User: The target is the ribonuclease P protein component from a Flavobacteriales bacterium: MATFRKHEHLCRRLLIQEVFTTGRAVHDHPFKLVGKKLALPTVAPAQVAFSVPKRGMKRAVDRNRIKRLMREAYRQNKPNLYERLGTEGLQYAWLLIYQGKAGITYSEVEQKISRSLDRWMKEHG

The starting binder is a nanobody: EVQLLESGGGEVQPGGSLRLSCAASGFLSNILRESWYRQAPGKQREWVSVIASRGGTRYAESVKGRFTISRDNAKNTLYLQMSSLRAEDTAVYYCAKAVIDSRGEYREYWGQGTLVTVKP

The predicted pose of the binder on its target:
Amino acid sequence: MATFRKHEHLCRRLLIQEVFTTGRAVHDHPFKLVGKKLALPTVAPAQVAFSVPKRGMKRAVDRNRIKRLMREAYRQNKPNLYERLGTEGLQYAWLLIYQGKAGITYSEVEQKISRSLDRWMKEHG
Amino acid sequence: EVQLLESGGGEVQPGGSLRLSCAASGFLSNILRESWYRQAPGKQREWVSVIASRGGTRYAESVKGRFTISRDNAKNTLYLQMSSLRAEDTAVYYCAKAVIDSRGEYREYWGQGTLVTVKP
Repeated sequence: MATFRKHEHLCRRLLIQEVFTTGRAVHDHPFKLVGKKLALPTVAPAQVAFSVPKRGMKRAVDRNRIKRLMREAYRQNKPNLYERLGTEGLQYAWLLIYQGKAGITYSEVEQKISRSLDRWMKEHG
Repeated sequence: EVQLLESGGGEVQPGGSLRLSCAASGFLSNILRESWYRQAPGKQREWVSVIASRGGTRYAESVKGRFTISRDNAKNTLYLQMSSLRAEDTAVYYCAKAVIDSRGEYREYWGQGTLVTVKP
């Protein structure tokens, strides 16, 4: 029935809009992480969306590369993150926005995403 | 492969009680969340309750004070005790579990559902 990626991806338009407009943010250039605690339509502890705005990066191949790096970095952090999220029975929705240039390395992406998630949980979790 | 099986549904009068059970056919490691959901005819599935890995419980506002989620680890069974039932509680109830396996892969398990009907 459900795929692993489908149930963990924040794809409901109304949920994305709610996170963007009423969520709490942490900033760690070139990333902005906006998040909110709310009930999800699936049993997953969290749903996440990755955004690389067209305004800041006009070539689709570059945007898709950055999204792939973000997705992979999130996947590597996911086991420890999910155990941390489960302690209170809450669910989380996040929008992770990249606002930098095309040349970022995976190492930088991974480090910044890990720190952004940790900081968001400490400040707003 | 592990399967979840709900039982305990049925017909009940308003104000009545039912206890739903969710049995797992095998061992699940690193359980993150165990939850109940429900789906009324013509409506989207909605969350009802959760028990977290450390035992914390939470409830949808519409059922708070009337429903209790619990787990019996010896029987590998999740429960939902429903009291003070109302017509709007009529739905198919599903149990669901989220896990992380030993390779770090996220897995979801859902039962087939059990029907609860609260007659007017």

Where does it sit?

Model: It covers the target's N-terminal residues, the loop from A39 to P45, and a helix and following loop between K78 and Q91. Numbering is sequential along each chain, with no antibody scheme. All structures and outcomes here are computed predictions, and none is an experimental measurement.

User: How does the binder substitution A96->I in CDR3 fare?

Model: It is strongly disfavored by the calculation. The binder's A96 rests against target V43, and with isoleucine the nanobody cannot be placed reliably. A larger side chain probably lacks room there. The starting design remains the current lead.

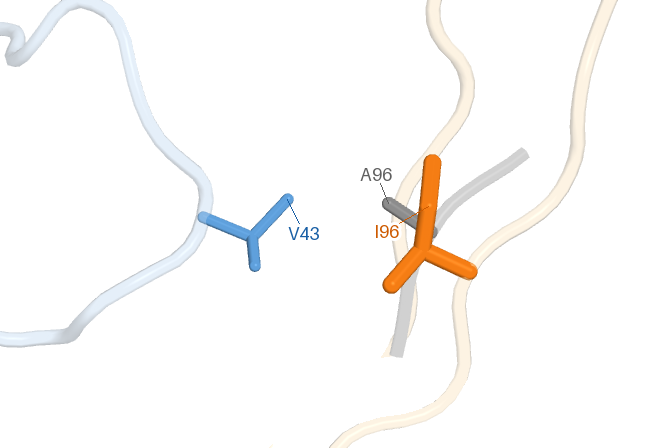
A96->I beside target V43, with the old side chain in gray, the new one in orange and target residues in blue. Throughout, dashed lines are the polar contacts of just the one model drawn; some don't hold up in repeat predictions, and the text doesn't count them.

User: What about R58->Y in CDR2?

Model: The calculation is indifferent, so the current lead stays. Arginine lies against target G89 and L90, while tyrosine keeps only G89. The binder's R33 loses hydrogen bonds to the backbone of target V43 and L90, but its Y37 gains contact with target P41, perhaps compensating.

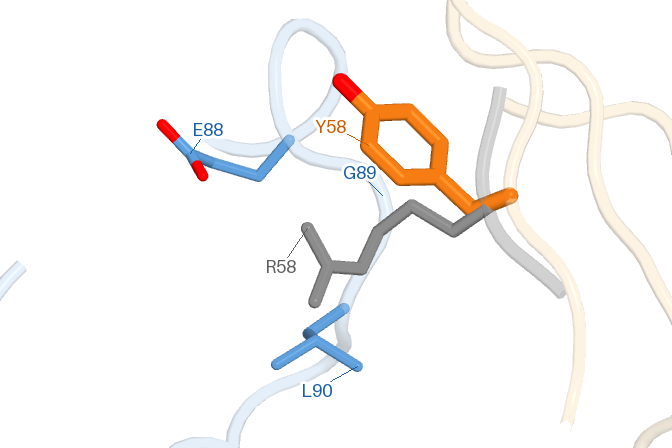
R58->Y with target E88, G89 and L90.

User: And E108->D in CDR3?

Model: This variant is favored and becomes the current lead. Glutamate hydrogen-bonds to target H7 and T42. Aspartate keeps only the H7 bond, while still touching H7 and V43. Being one carbon shorter, it may hold its carboxylate against the histidine with less flexibility.

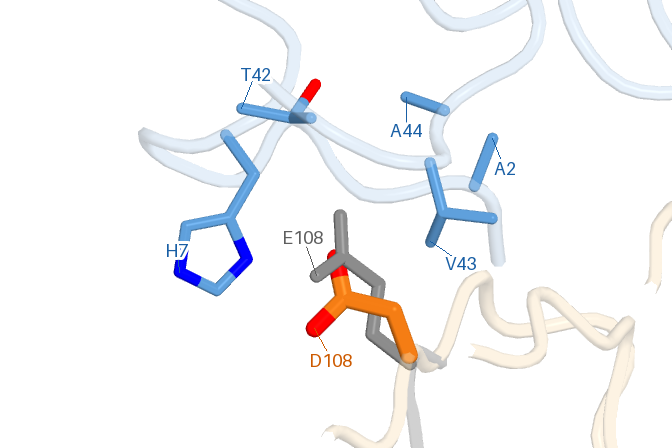
E108->D with target H7, T42 and V43.

User: What does A96->M do?

Model: The calculation strongly disfavors it. Alanine's contact with target V43 gives way to an uncertain placement of the whole binder. Flexible methionine fares like branched isoleucine, which suggests that size is the problem.

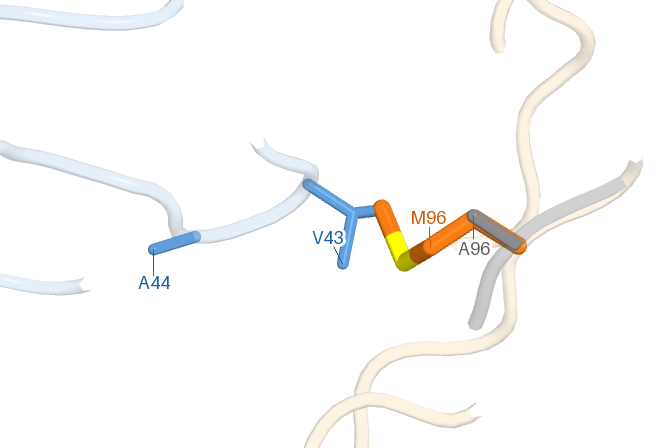
A96->M, laid onto the earlier design's pose, with target V43 and A44.

User: How about R33->A in CDR1?

Model: It is heavily disfavored, and no dependable complex emerges. In the starting design, arginine lies along target V43, P45 and Q91 and hydrogen-bonds to the backbone of V43, G89 and L90. Alanine has neither the reach nor the side-chain donors, so it presumably cannot bridge these two target loops.

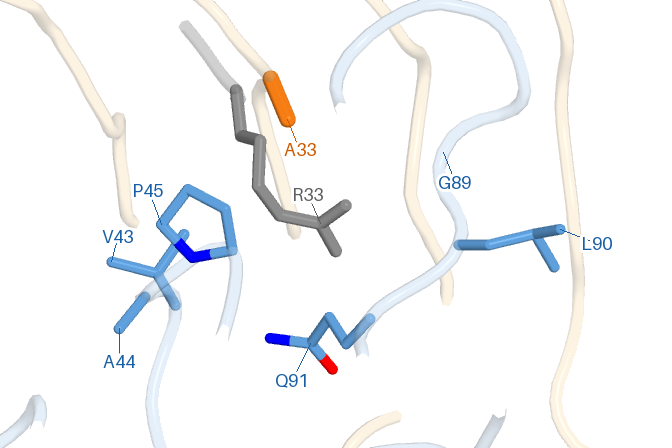
R33->A with target V43, P45, G89, L90 and Q91.

User: What happens with Y106->D in CDR3?

Model: This is disfavored by a wide margin. Tyrosine sits against target E8, A44, P45 and Y82 and hydrogen-bonds to the A44 backbone, whereas aspartate leaves the binder without a settled position. The likely costs are the missing ring and a negative charge near target E8.

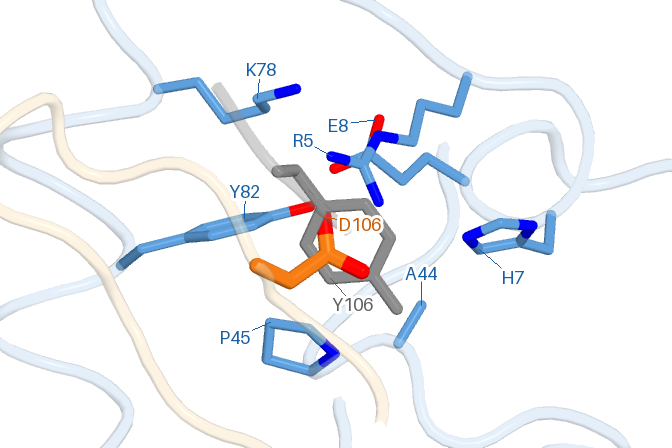
Y106->D with target E8, A44, P45 and Y82.

User: And D108->S?

Model: The calculation strongly disfavors serine and finds no trustworthy arrangement. Aspartate bonds to target H7 and touches V43, and a short, neutral hydroxyl seems a poor stand-in for its carboxylate.

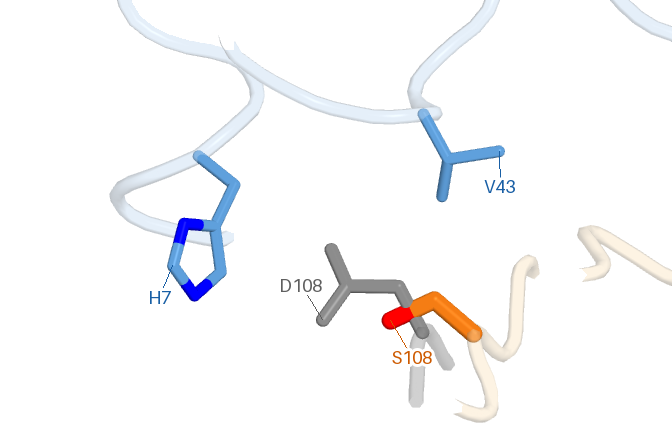
D108->S with target H7 and V43.

User: How does A52->L in CDR2 compare?

Model: It is disfavored. Alanine only grazes target G86 through G89, while leucine presses against E88. The binder's R33 gains a bond to the target's E88 backbone but loses those to V43 and L90, and binder V50 loses contact with target G89. The added bulk appears to disturb its neighbors.

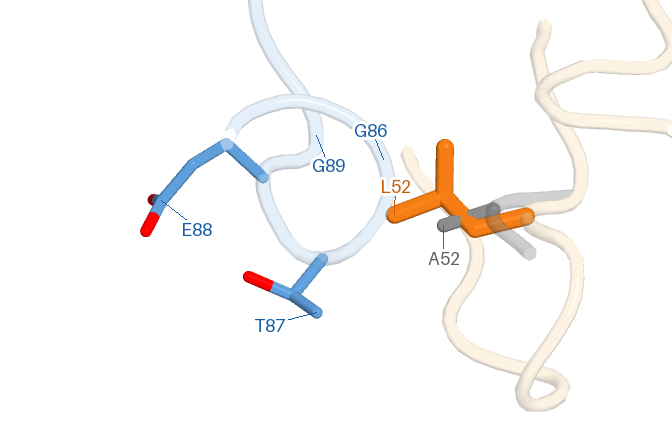
A52->L with target G86, T87, E88 and G89.

User: What about D108->M?

Model: Methionine is strongly disfavored, leaving the complex poorly defined. It could in principle touch target V43, but cannot reproduce aspartate's hydrogen bond to H7. Taken with serine and glutamate, this points to a preference for an acid, ideally a short one.

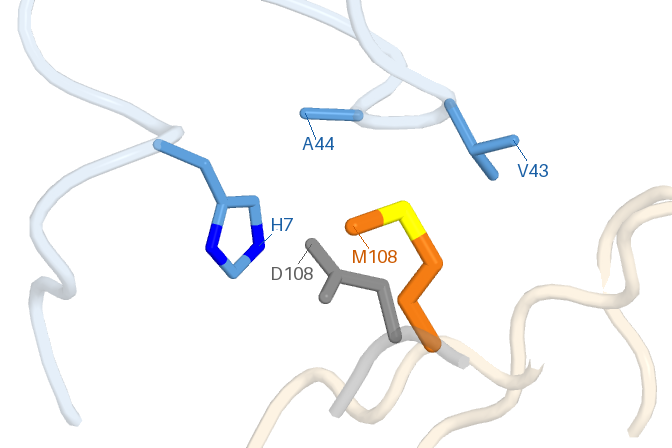
D108->M with target H7, V43 and A44.

User: And A52->H?

Model: The calculation disfavors it sharply. Where alanine just brushes target G86 through G89, histidine yields no reliable placement. As with leucine, crowding is plausible, and a rigid ring may be even harder to accommodate.

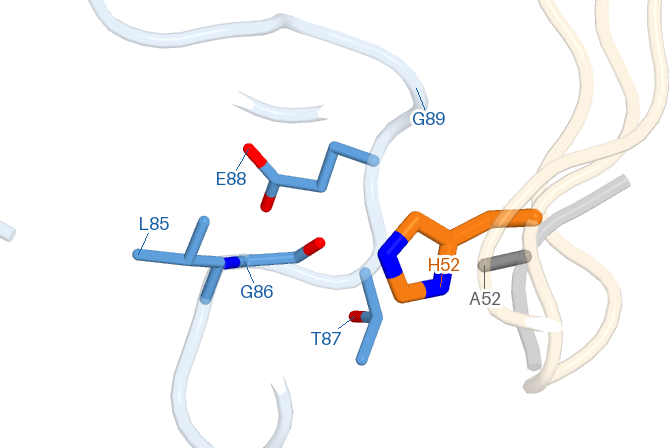
A52->H with target L85 through G89.

User: What does Y106->N give?

Model: A strongly disfavored variant, with no convincing pose. Asparagine is neutral, so charge alone is unlikely to explain the aspartate result. Both substitutions remove the broad aromatic surface that meets target E8, A44, P45 and Y82, which is probably the main loss.

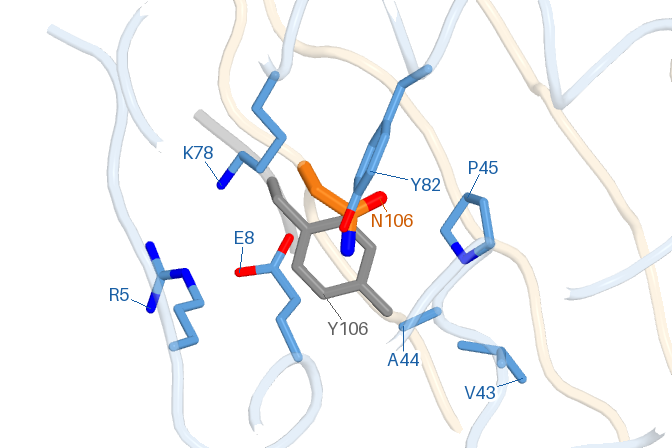
Y106->N with target E8, A44, P45 and Y82.

User: How does R54->G in CDR2 fare?

Model: It is disfavored by the calculation. Arginine leans on target T87, while glycine scarcely reaches G86 and T87. Elsewhere, binder E105 gains a hydrogen bond to the backbone of target A2, and binder Q44 loses one to target R12. The side chain's cover over T87 may be worth keeping.

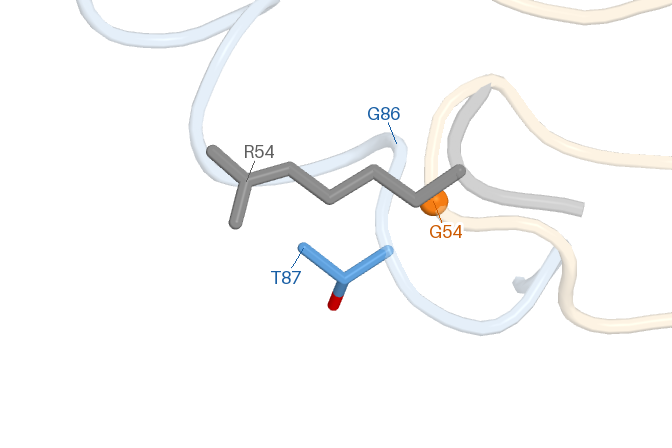
R54->G with target G86 and T87.

User: And N30->G in CDR1?

Model: The calculation disfavors it. Neither residue touches the target consistently, and binder I100 even gains contact with target P79, so the contacts do not explain the result. Glycine might loosen the loop.

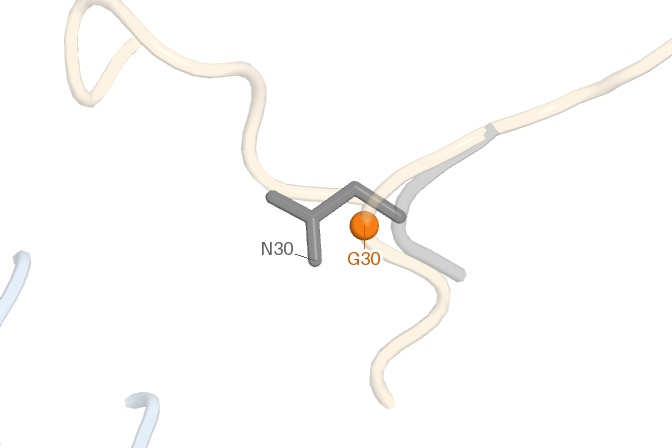
N30->G, with no target residue close enough to be drawn.

User: What about L32->D in CDR1?

Model: It is strongly favored and joins D108 in the current lead. Leucine rests on target P45 and Y82, whereas aspartate only skims P45. Three contacts appear: binder R33 with target G89, binder Q44 with target R12, and binder I100 with target P45. Meanwhile R33 loses its bond to the target's V43 backbone and its contact with Q91, and binder S53 loses a backbone bond with target G86. Since aspartate itself touches so little, the benefit may come from letting the surrounding interface resettle.

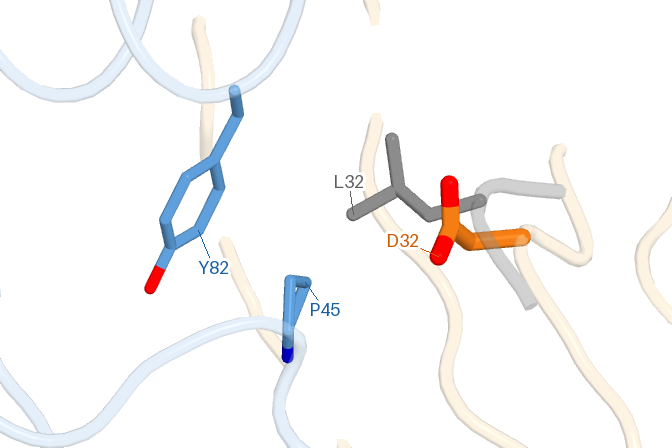
L32->D with target P45 and Y82.

User: What happens with D101->R in CDR3?

Model: The calculation favors it, and the current lead now carries R101 too. Neither side chain has a lasting target contact. Binder R103 gains contact with target M1, while binder E105 loses its hydrogen bond and packing with target T3. An indirect effect of charge or loop shape is possible, but the contacts leave the cause open.

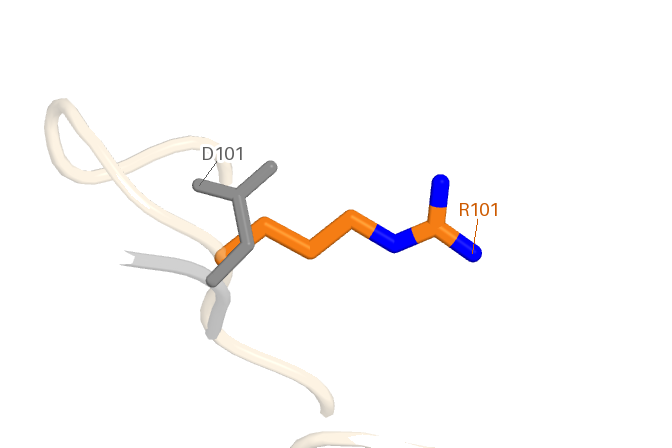
D101->R, with no target residue near enough to be shown.

User: And G104->P in CDR3?

Model: This variant is disfavored. Glycine's backbone hydrogen-bonds to target K78, whereas proline lacks that bond and only brushes T3 and R5. Binder Y37 trades a bond to the target's L40 backbone for one to V43. Binder A52 and E105 gain contacts with target E88 and A2 respectively, while binder R103 and Y106 lose theirs with target M1 and V43. Proline's restricted backbone probably reshapes the loop.

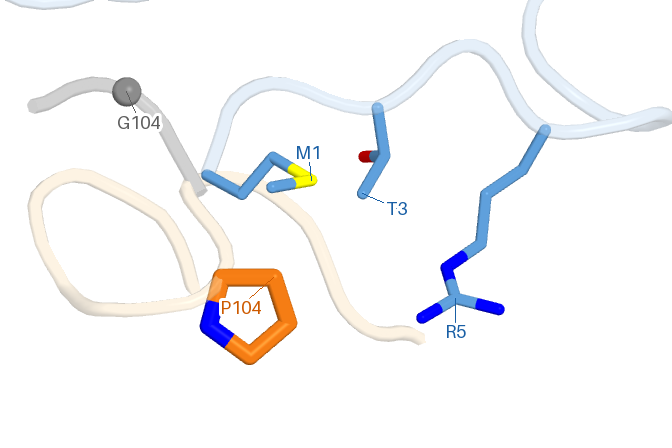
G104->P, with the old binder laid onto the new pose, beside target M1, T3 and R5.

User: How about G55->R in CDR2?

Model: It is heavily disfavored by the calculation. Glycine makes no regular target contact, and arginine hardly reaches target T87. Binder R33 loses its packing with target P45 and G89, and binder R103 with target M1. The loop may need glycine's backbone freedom, with effects that spread across the interface.

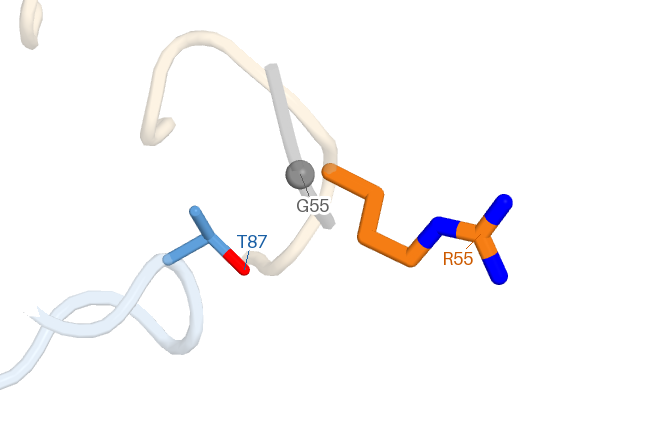
G55->R with target T87.

User: What does R103->I in CDR3 do?

Model: The calculation disfavors it. Both side chains lie against target M1, so the contacts offer no explanation, though arginine's charge or length may matter.

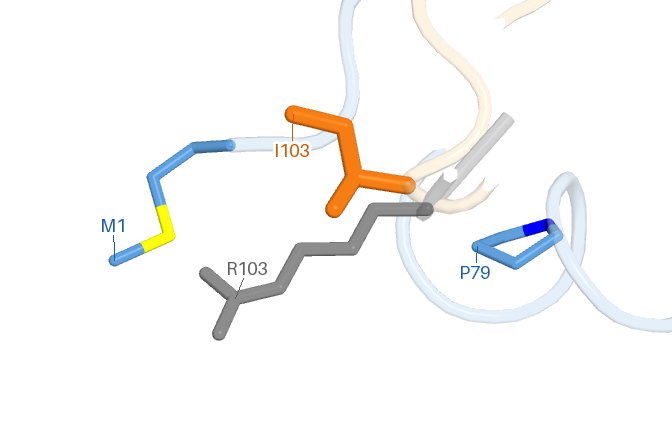
R103->I with target M1 and P79.

User: Which variant ranks highest overall?

Model: The one carrying L32->D + D101->R + E108->D, which is strongly favored over the start and has a confidently predicted interface: EVQLLESGGGEVQPGGSLRLSCAASGFLSNIDRESWYRQAPGKQREWVSVIASRGGTRYAESVKGRFTISRDNAKNTLYLQMSSLRAEDTAVYYCAKAVIRSRGEYRDYWGQGTLVTVKP

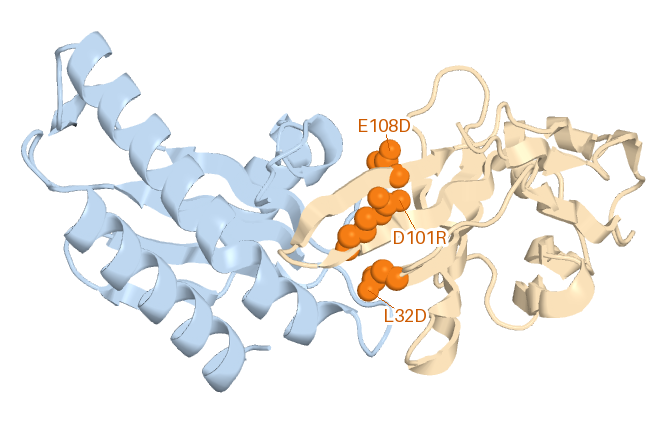
The whole final complex, with the target in pale blue, the binder in pale orange and the side chains from L32->D + D101->R + E108->D as orange spheres.

User: What does this target want from a binder?

Model: The predictions favor a close fit around target V43, which meets the binder's R33, Y37, A96, A98, Y106 and D108. Three of these appear to carry much of the interface: arginine at 33 to donate hydrogen bonds to the backbone of target G89 and L90, tyrosine at 106 to span the target's N-terminal region and its A44 and P45, and a short acid at 108 to pair with target H7. Framework residues also take part, with binder Y37 bonding to the backbone of target L40 and T42 and binder Q44 and R45 to target R12, though no variant tests them.

Around that core, the predictions favor alanine at binder positions 52 and 96, glycine at 55 and 104, asparagine at 30, aspartate over leucine at 32, and arginine at 54, 101 and 103. They advise against adding bulk at those alanines and glycines, cutting back R33, swapping the Y106 ring for a small polar group, or removing the acid at 108.